# Swapping side chains on a minibinder for a Trichococcus helix-turn-helix protein

The surface this binder covers is built from helices, with stretches of nonpolar side chains interrupted by charged and polar ones. It belongs to the helix-turn-helix multiple antibiotic resistance protein from Trichococcus, and the sequence shown may be one domain of it. The binder has 76 residues and three helices.

Target sequence: MKIDFLKKELWDLLRTIQDSKDIVICPIAKAHNMTPLQLRLLMEINAAEEISLSRLSKVLEMNNGNVSTLCKKMEQRGFLTRQRRLDDERYIALKISPDGKRVLQQMDADMHDKYCLFLDCVSEEQLEKITTGLKELQLLLRKMNDQ

Starting binder: MLLELLARALSLYLRSLASSVFAFSFAADVIEFALRNFGNKGSGDPSGPTREEAEEMEEKLEAGERAEEEAARRRQ

Each step makes one or more swaps in the parent sequence, meaning the best design so far, and is judged against it. All structures and binding outcomes here are computed, and only experiments could confirm them.

## Step 1: E32->R, L35->A, K60->A and R74->H

Binder residues E32 and L35, in helix 2, rest against target L14. In helix 3, K60 forms a salt bridge with target E44 near the like-charged R40, while R74 touches target Q105 and pairs with D108.

Predicted binding is greatly reduced, and the parent sequence stays. The variant cannot be placed reliably on the target. Lost nonpolar contact and charge pairing may both contribute, but no single swap can be blamed.

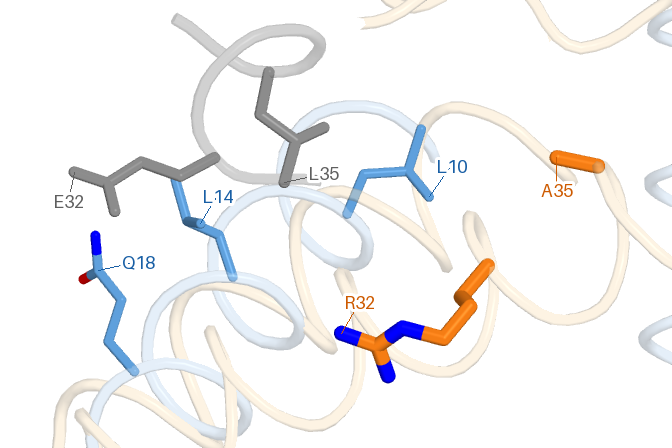
E32->R and L35->A are overlaid on the parent pose near target L10, L14 and Q18, with old side chains gray, new ones orange and target residues blue. The close-ups each come from a single predicted structure, whose polar contacts are dashed; the discussion ignores those that don't recur across predictions.

## Step 2: F22->Q

Early in binder helix 2, F22 lies against target M43 and A47.

The variant is predicted to bind far more weakly and is dropped. No dependable bound structure emerges, so we can only infer that this particular parent relies on the ring's contacts.

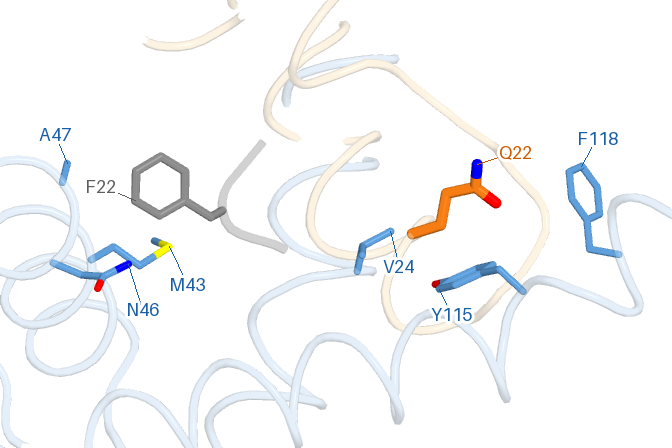
F22->Q is superimposed on the parent pose near target M43, N46 and A47.

## Step 3: G39->I

G39, further along binder helix 2, has no consistent partner on the target.

Predicted binding is improved, and I39 joins the parent sequence. It meets target L10 and W11, while binder A18, V21 and R36 gain contacts with target H112, I28 and L14, respectively. Isoleucine probably covers nonpolar surface that glycine leaves bare, and may also steady the helix.

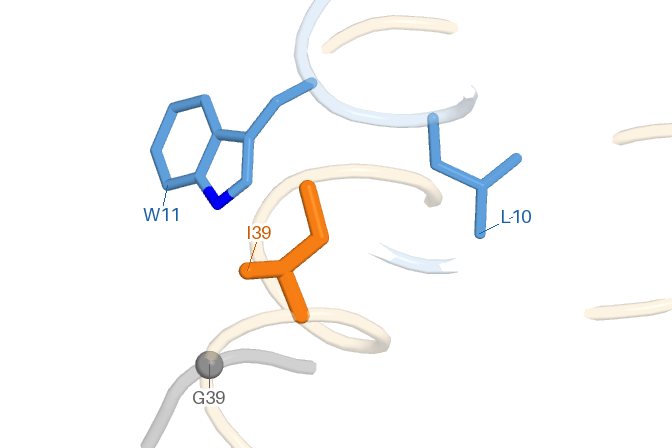
G39->I is shown beside target L10 and W11.

## Step 4: G42->R

In the same binder helix, G42 only grazes target K7.

Predicted binding is essentially unchanged, so glycine stays. The arginine reaches target K7 and M144, and binder F22 adds a contact with target N46. Placing a positive charge beside a lysine may cancel the benefit of the extra contact.

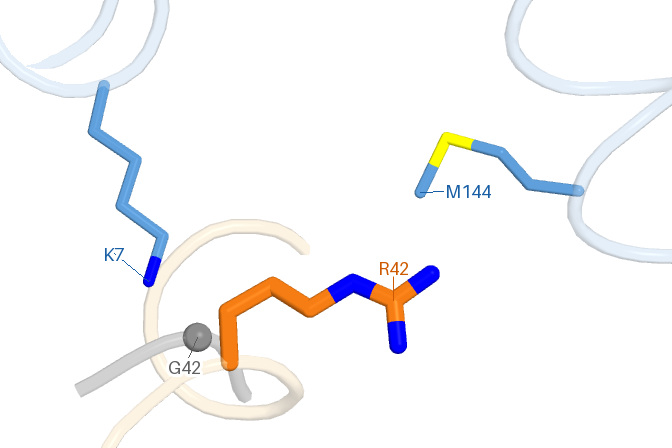
G42->R appears with target K7 and M144.

## Step 5: S19->G

S19 sits in the loop between binder helices 1 and 2, brushing target D108 and M111.

The predicted effect is large and positive, and G19 is carried forward. Glycine itself makes only faint contact, but binder A18 trades its packing against target H112 for a backbone hydrogen bond, and binder S43 gains a hydrogen bond to target K7. Binder L10 and L17 lose contact with target L134 and V24, respectively. Glycine allows backbone angles that strain other residues, so it plausibly lets the turn settle into a better position.

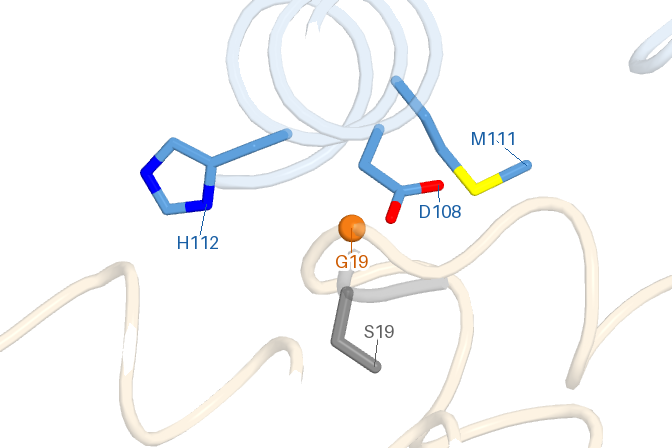
S19->G is drawn with target D108, M111 and H112.

## Step 6: L35->F

Binder L35, in helix 2, nestles against target L13 and L14.

Predicted affinity is lower, and leucine is retained. The ring keeps both partners and adds target L10, while binder Y13 gains a hydrogen bond to the backbone of target I17. However, binder E32 loses its salt bridge to target K21, and helix 1 loses contacts with target F118 and Q138. The extra bulk may nudge the binder out of alignment.

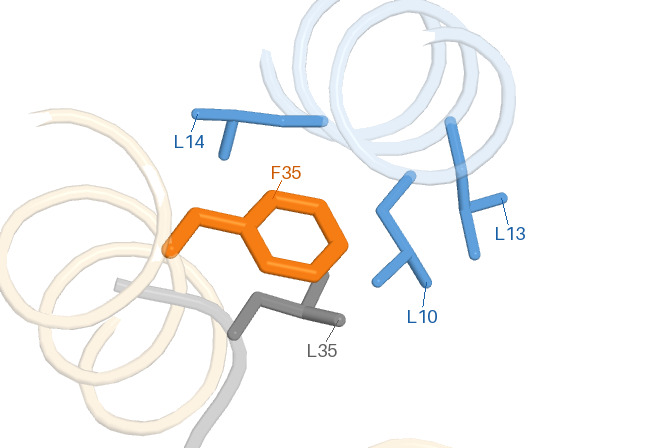
L35->F is shown among target L10, L13 and L14.

## Step 7: E4->K, V21->R, S25->R and A71->K

In binder helix 2, V21 fits among target I28, M107 and M111 and makes a backbone hydrogen bond to D108, while S25 touches target M43. Binder E4 (helix 1) and A71 (helix 3) skim target Q138 and D108, respectively.

This variant scores far below the parent sequence and is discarded. Its position on the target is uncertain. Long, charged arginines at closely packed, largely nonpolar sites are a likely cause, although neither is tested alone.

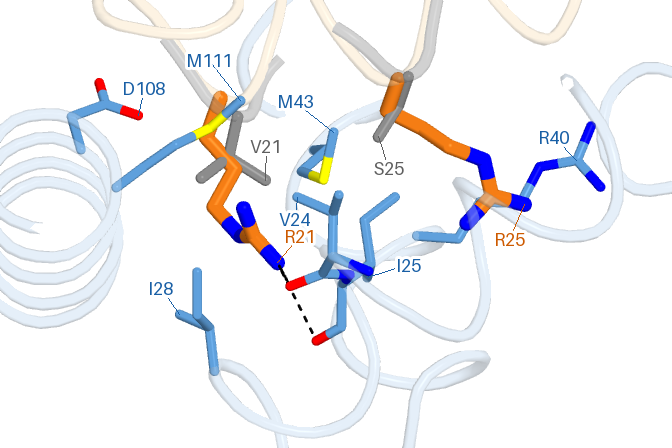
V21->R and S25->R appear with nearby target residues, including I28, R40, M43 and M111.

## Step 8: L17->P

Near the end of binder helix 1, L17 contacts target Y115, F118 and L119.

The predicted effect is strongly negative, so L17 stays. Proline keeps only target Y115, and binder V21 loses target I28. New contacts from binder L10 to target L134 and binder K41 to target N145 do not compensate. Proline has less reach and no backbone NH, so it probably both underfills the site and distorts the helix.

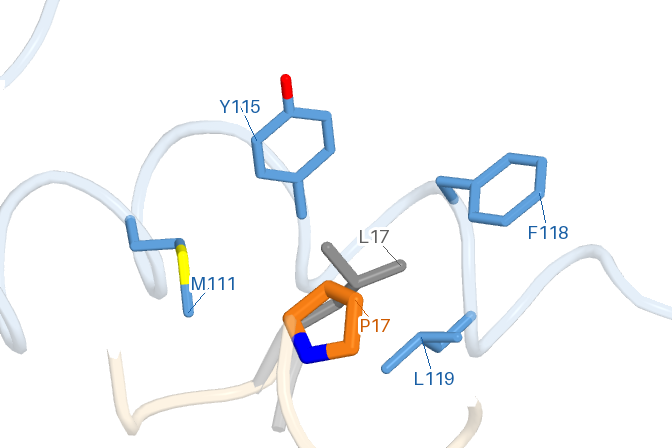
L17->P is pictured with target M111, Y115, F118 and L119.

## Step 9: M1->H, Y13->L, E32->N and I39->V

The binder's terminal M1 has no lasting contact, and Y13 in helix 1 leans on target I17. In helix 2, E32 touches target L14 and Q18 and pairs with K21, while I39 covers target L10 and W11.

Predicted affinity is much lower, and none of the swaps is kept. L13 scarcely reaches target I17, N32 retains only target L14, and V39 only target W11. Binder S43 also loses its hydrogen bond, though L35 and K60 gain contacts. Shortening several interface side chains and removing a charge pair probably adds up to a looser fit.

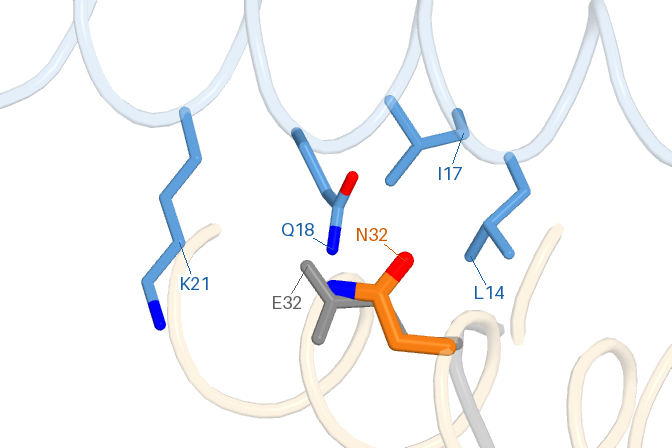
E32->N is shown with target L14, I17, Q18 and K21.

## Step 10: Y13->N

This swap changes only binder Y13, whose ring lies on target I17.

Predicted binding is sharply reduced, and tyrosine remains. There is no trustworthy bound model to inspect, but a small polar side chain probably cannot replace the ring's broad surface.

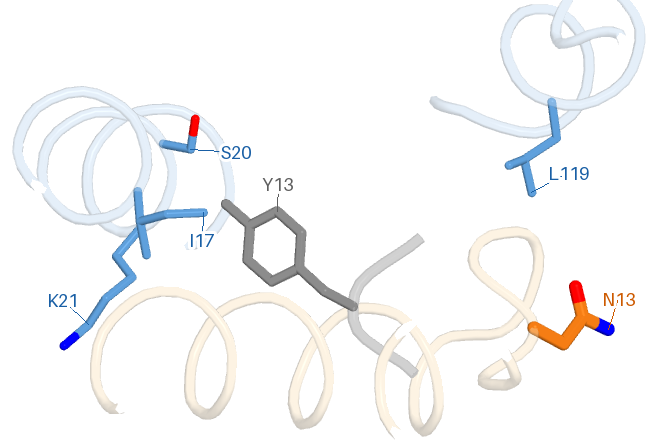
Y13->N is overlaid on the parent pose near target I17, S20, K21 and L119.

## Step 11: F22->Q

Binder F22 still contacts target M43 and A47, now in a parent carrying G19 and I39.

The variant is predicted to bind more tightly, and Q22 is adopted. Glutamine stays against target M43 and hydrogen-bonds to N46. Binder F26 gains target M43 and A47 while leaving R40, and binder D29 comes near the like-charged target E44.

The same swap was strongly unfavorable in step 2. G19, I39 or both may now hold the binder well enough for a hydrogen bond to replace ring packing. A swap's value depends on the sequence around it.

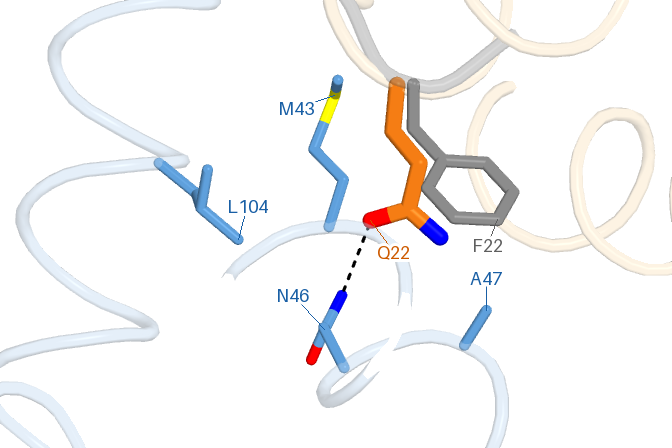
F22->Q is drawn beside target M43, N46, A47 and L104.

## Step 12: A7->E, F26->V, I31->P and A63->T

In binder helix 2, F26 spans target M43, E44 and A47, and I31 meets target I17. Binder A7 (helix 1) and A63 (helix 3) lightly touch target L134 and A47, respectively.

The combination scores far below the parent sequence and is set aside. No binding arrangement can be assigned with confidence. A mid-helix proline is a natural suspect, but losing the ring or putting a charge beside target L134 could also matter.

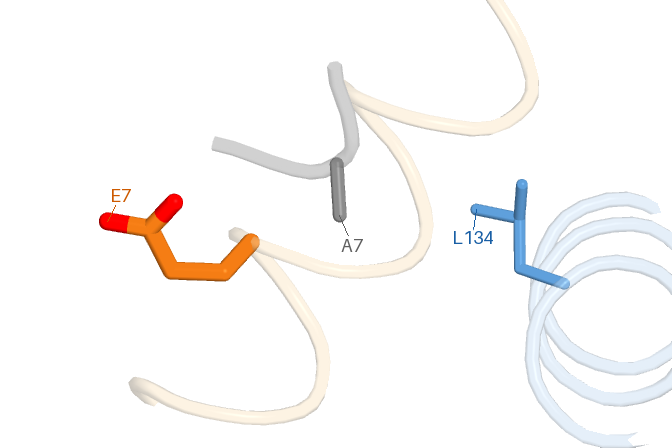
A7->E is superimposed on the parent pose next to target L134.

## Step 13: L3->V

At the start of binder helix 1, L3 contacts target L137 and Q138.

Predicted affinity is about the same, and the parent sequence stands. Valine touches target Q138 and L141. Binder F24 gains target K21, while binder F38 loses target L10 and L137, suggesting a roughly even exchange.

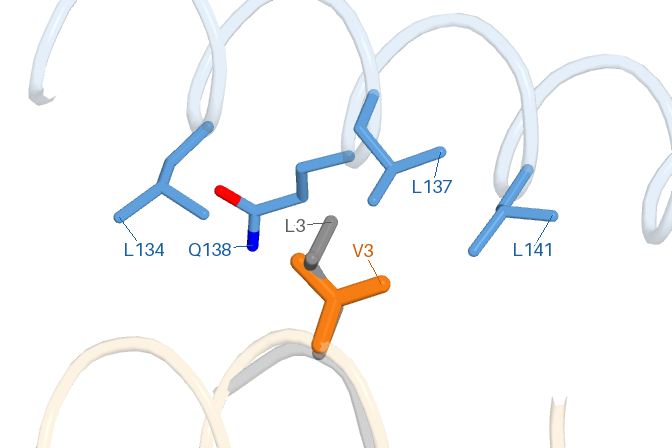
L3->V appears with target L134, L137, Q138 and L141.

## Step 14: F38->I

F38, in binder helix 2, lies against target L10, L137 and L141.

The predicted effect is neutral, and F38 is kept. Isoleucine only grazes target L10, while binder L3 picks up target L141. That may partly compensate, but the contacts do not fully explain why losing the ring costs so little.

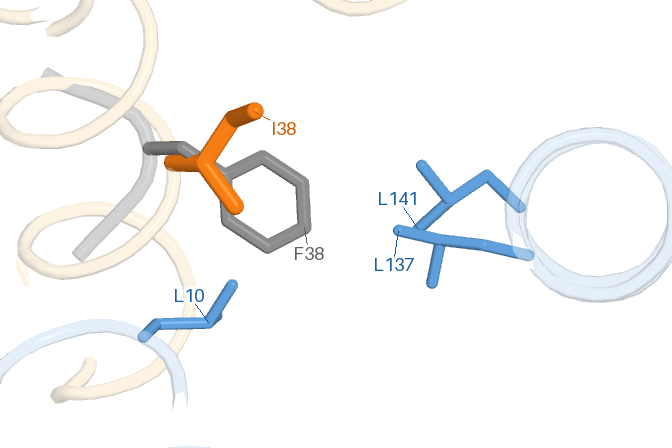
F38->I is shown near target L10, L137 and L141.

## Step 15: M1->S, L3->V, S16->A and G42->L

Binder M1 and G42 have no stable target contacts in this parent. In helix 1, L3 meets target L137 and Q138, and S16 brushes target M111.

Predicted affinity is higher, and all four swaps are carried forward. L42 reaches from helix 2 to target I3, L6 and K7. V3 and A16 keep their predecessors' partners, and S1 skims target Q138. Binder L6 and L10 gain target L134, while F38 loses target L10 and I39 loses target K7. The nonpolar packing of L42 is a plausible contributor, especially as L3->V alone is neutral, but the gain can only be assigned to the group.

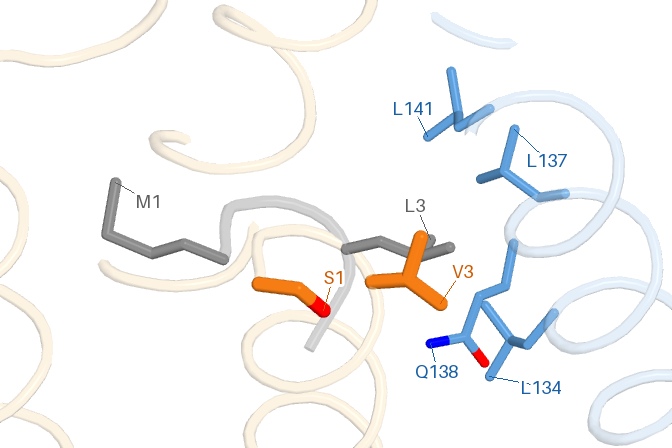
L3->V and M1->S are drawn with target L134, L137, Q138 and L141.

## Step 16: R74->T

R74, in binder helix 3, touches target Q105 and forms a salt bridge with D108.

Predicted binding is effectively unchanged, so arginine stays. Threonine makes no persistent contact. The salt bridge may be worth little because water competes for both charges.

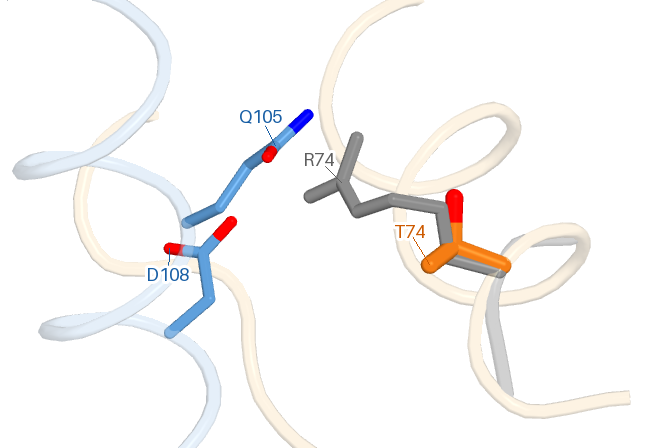
R74->T is pictured with target Q105 and D108.

## The final design and what the target favors

The best design comes from step 15 and is predicted to bind far more tightly than the start. It carries M1->S, L3->V, S16->A, S19->G, F22->Q, G39->I and G42->L.

Final binder: SLVELLARALSLYLRALAGSVQAFSFAADVIEFALRNFINKLSGDPSGPTREEAEEMEEKLEAGERAEEEAARRRQ

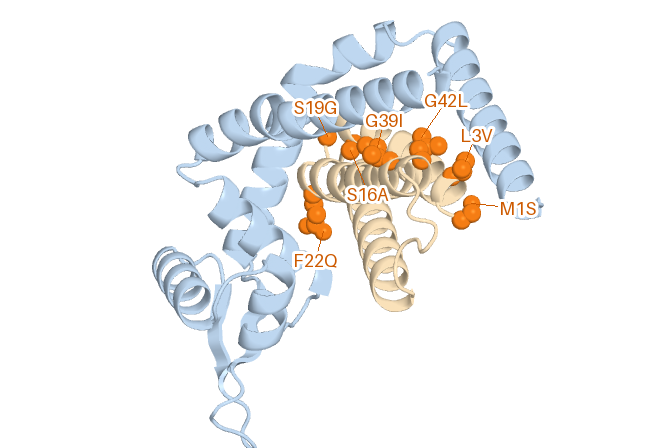
The final complex shows the target in pale blue and the binder in pale orange, with side chains that differ from the start as orange spheres.

The predictions favor a largely nonpolar face on binder helices 1 and 2. In helix 1, that means tyrosine at 13 against target I17 and leucine at 17 against target Y115, F118 and L119. In helix 2, it means leucine at 35 against target L13 and L14, and isoleucine at 39 over target L10 and W11. Binder V21, F26, I31 and L42 extend this face, though they are varied only in groups.

Glycine is favored in the binder's turn at 19, and glutamine at 22 is favored once G19 and I39 are present. Acidic binder residues at 29 and 32 complement target K21 in the model, with D29 also pairing with target R40. Binder positions 3, 38 and 74 tolerate the smaller side chains tried.

The predictions argue against proline in the contacting helices, a small polar residue at 13, an aromatic ring at 35 and, less certainly, arginines at 21 and 25.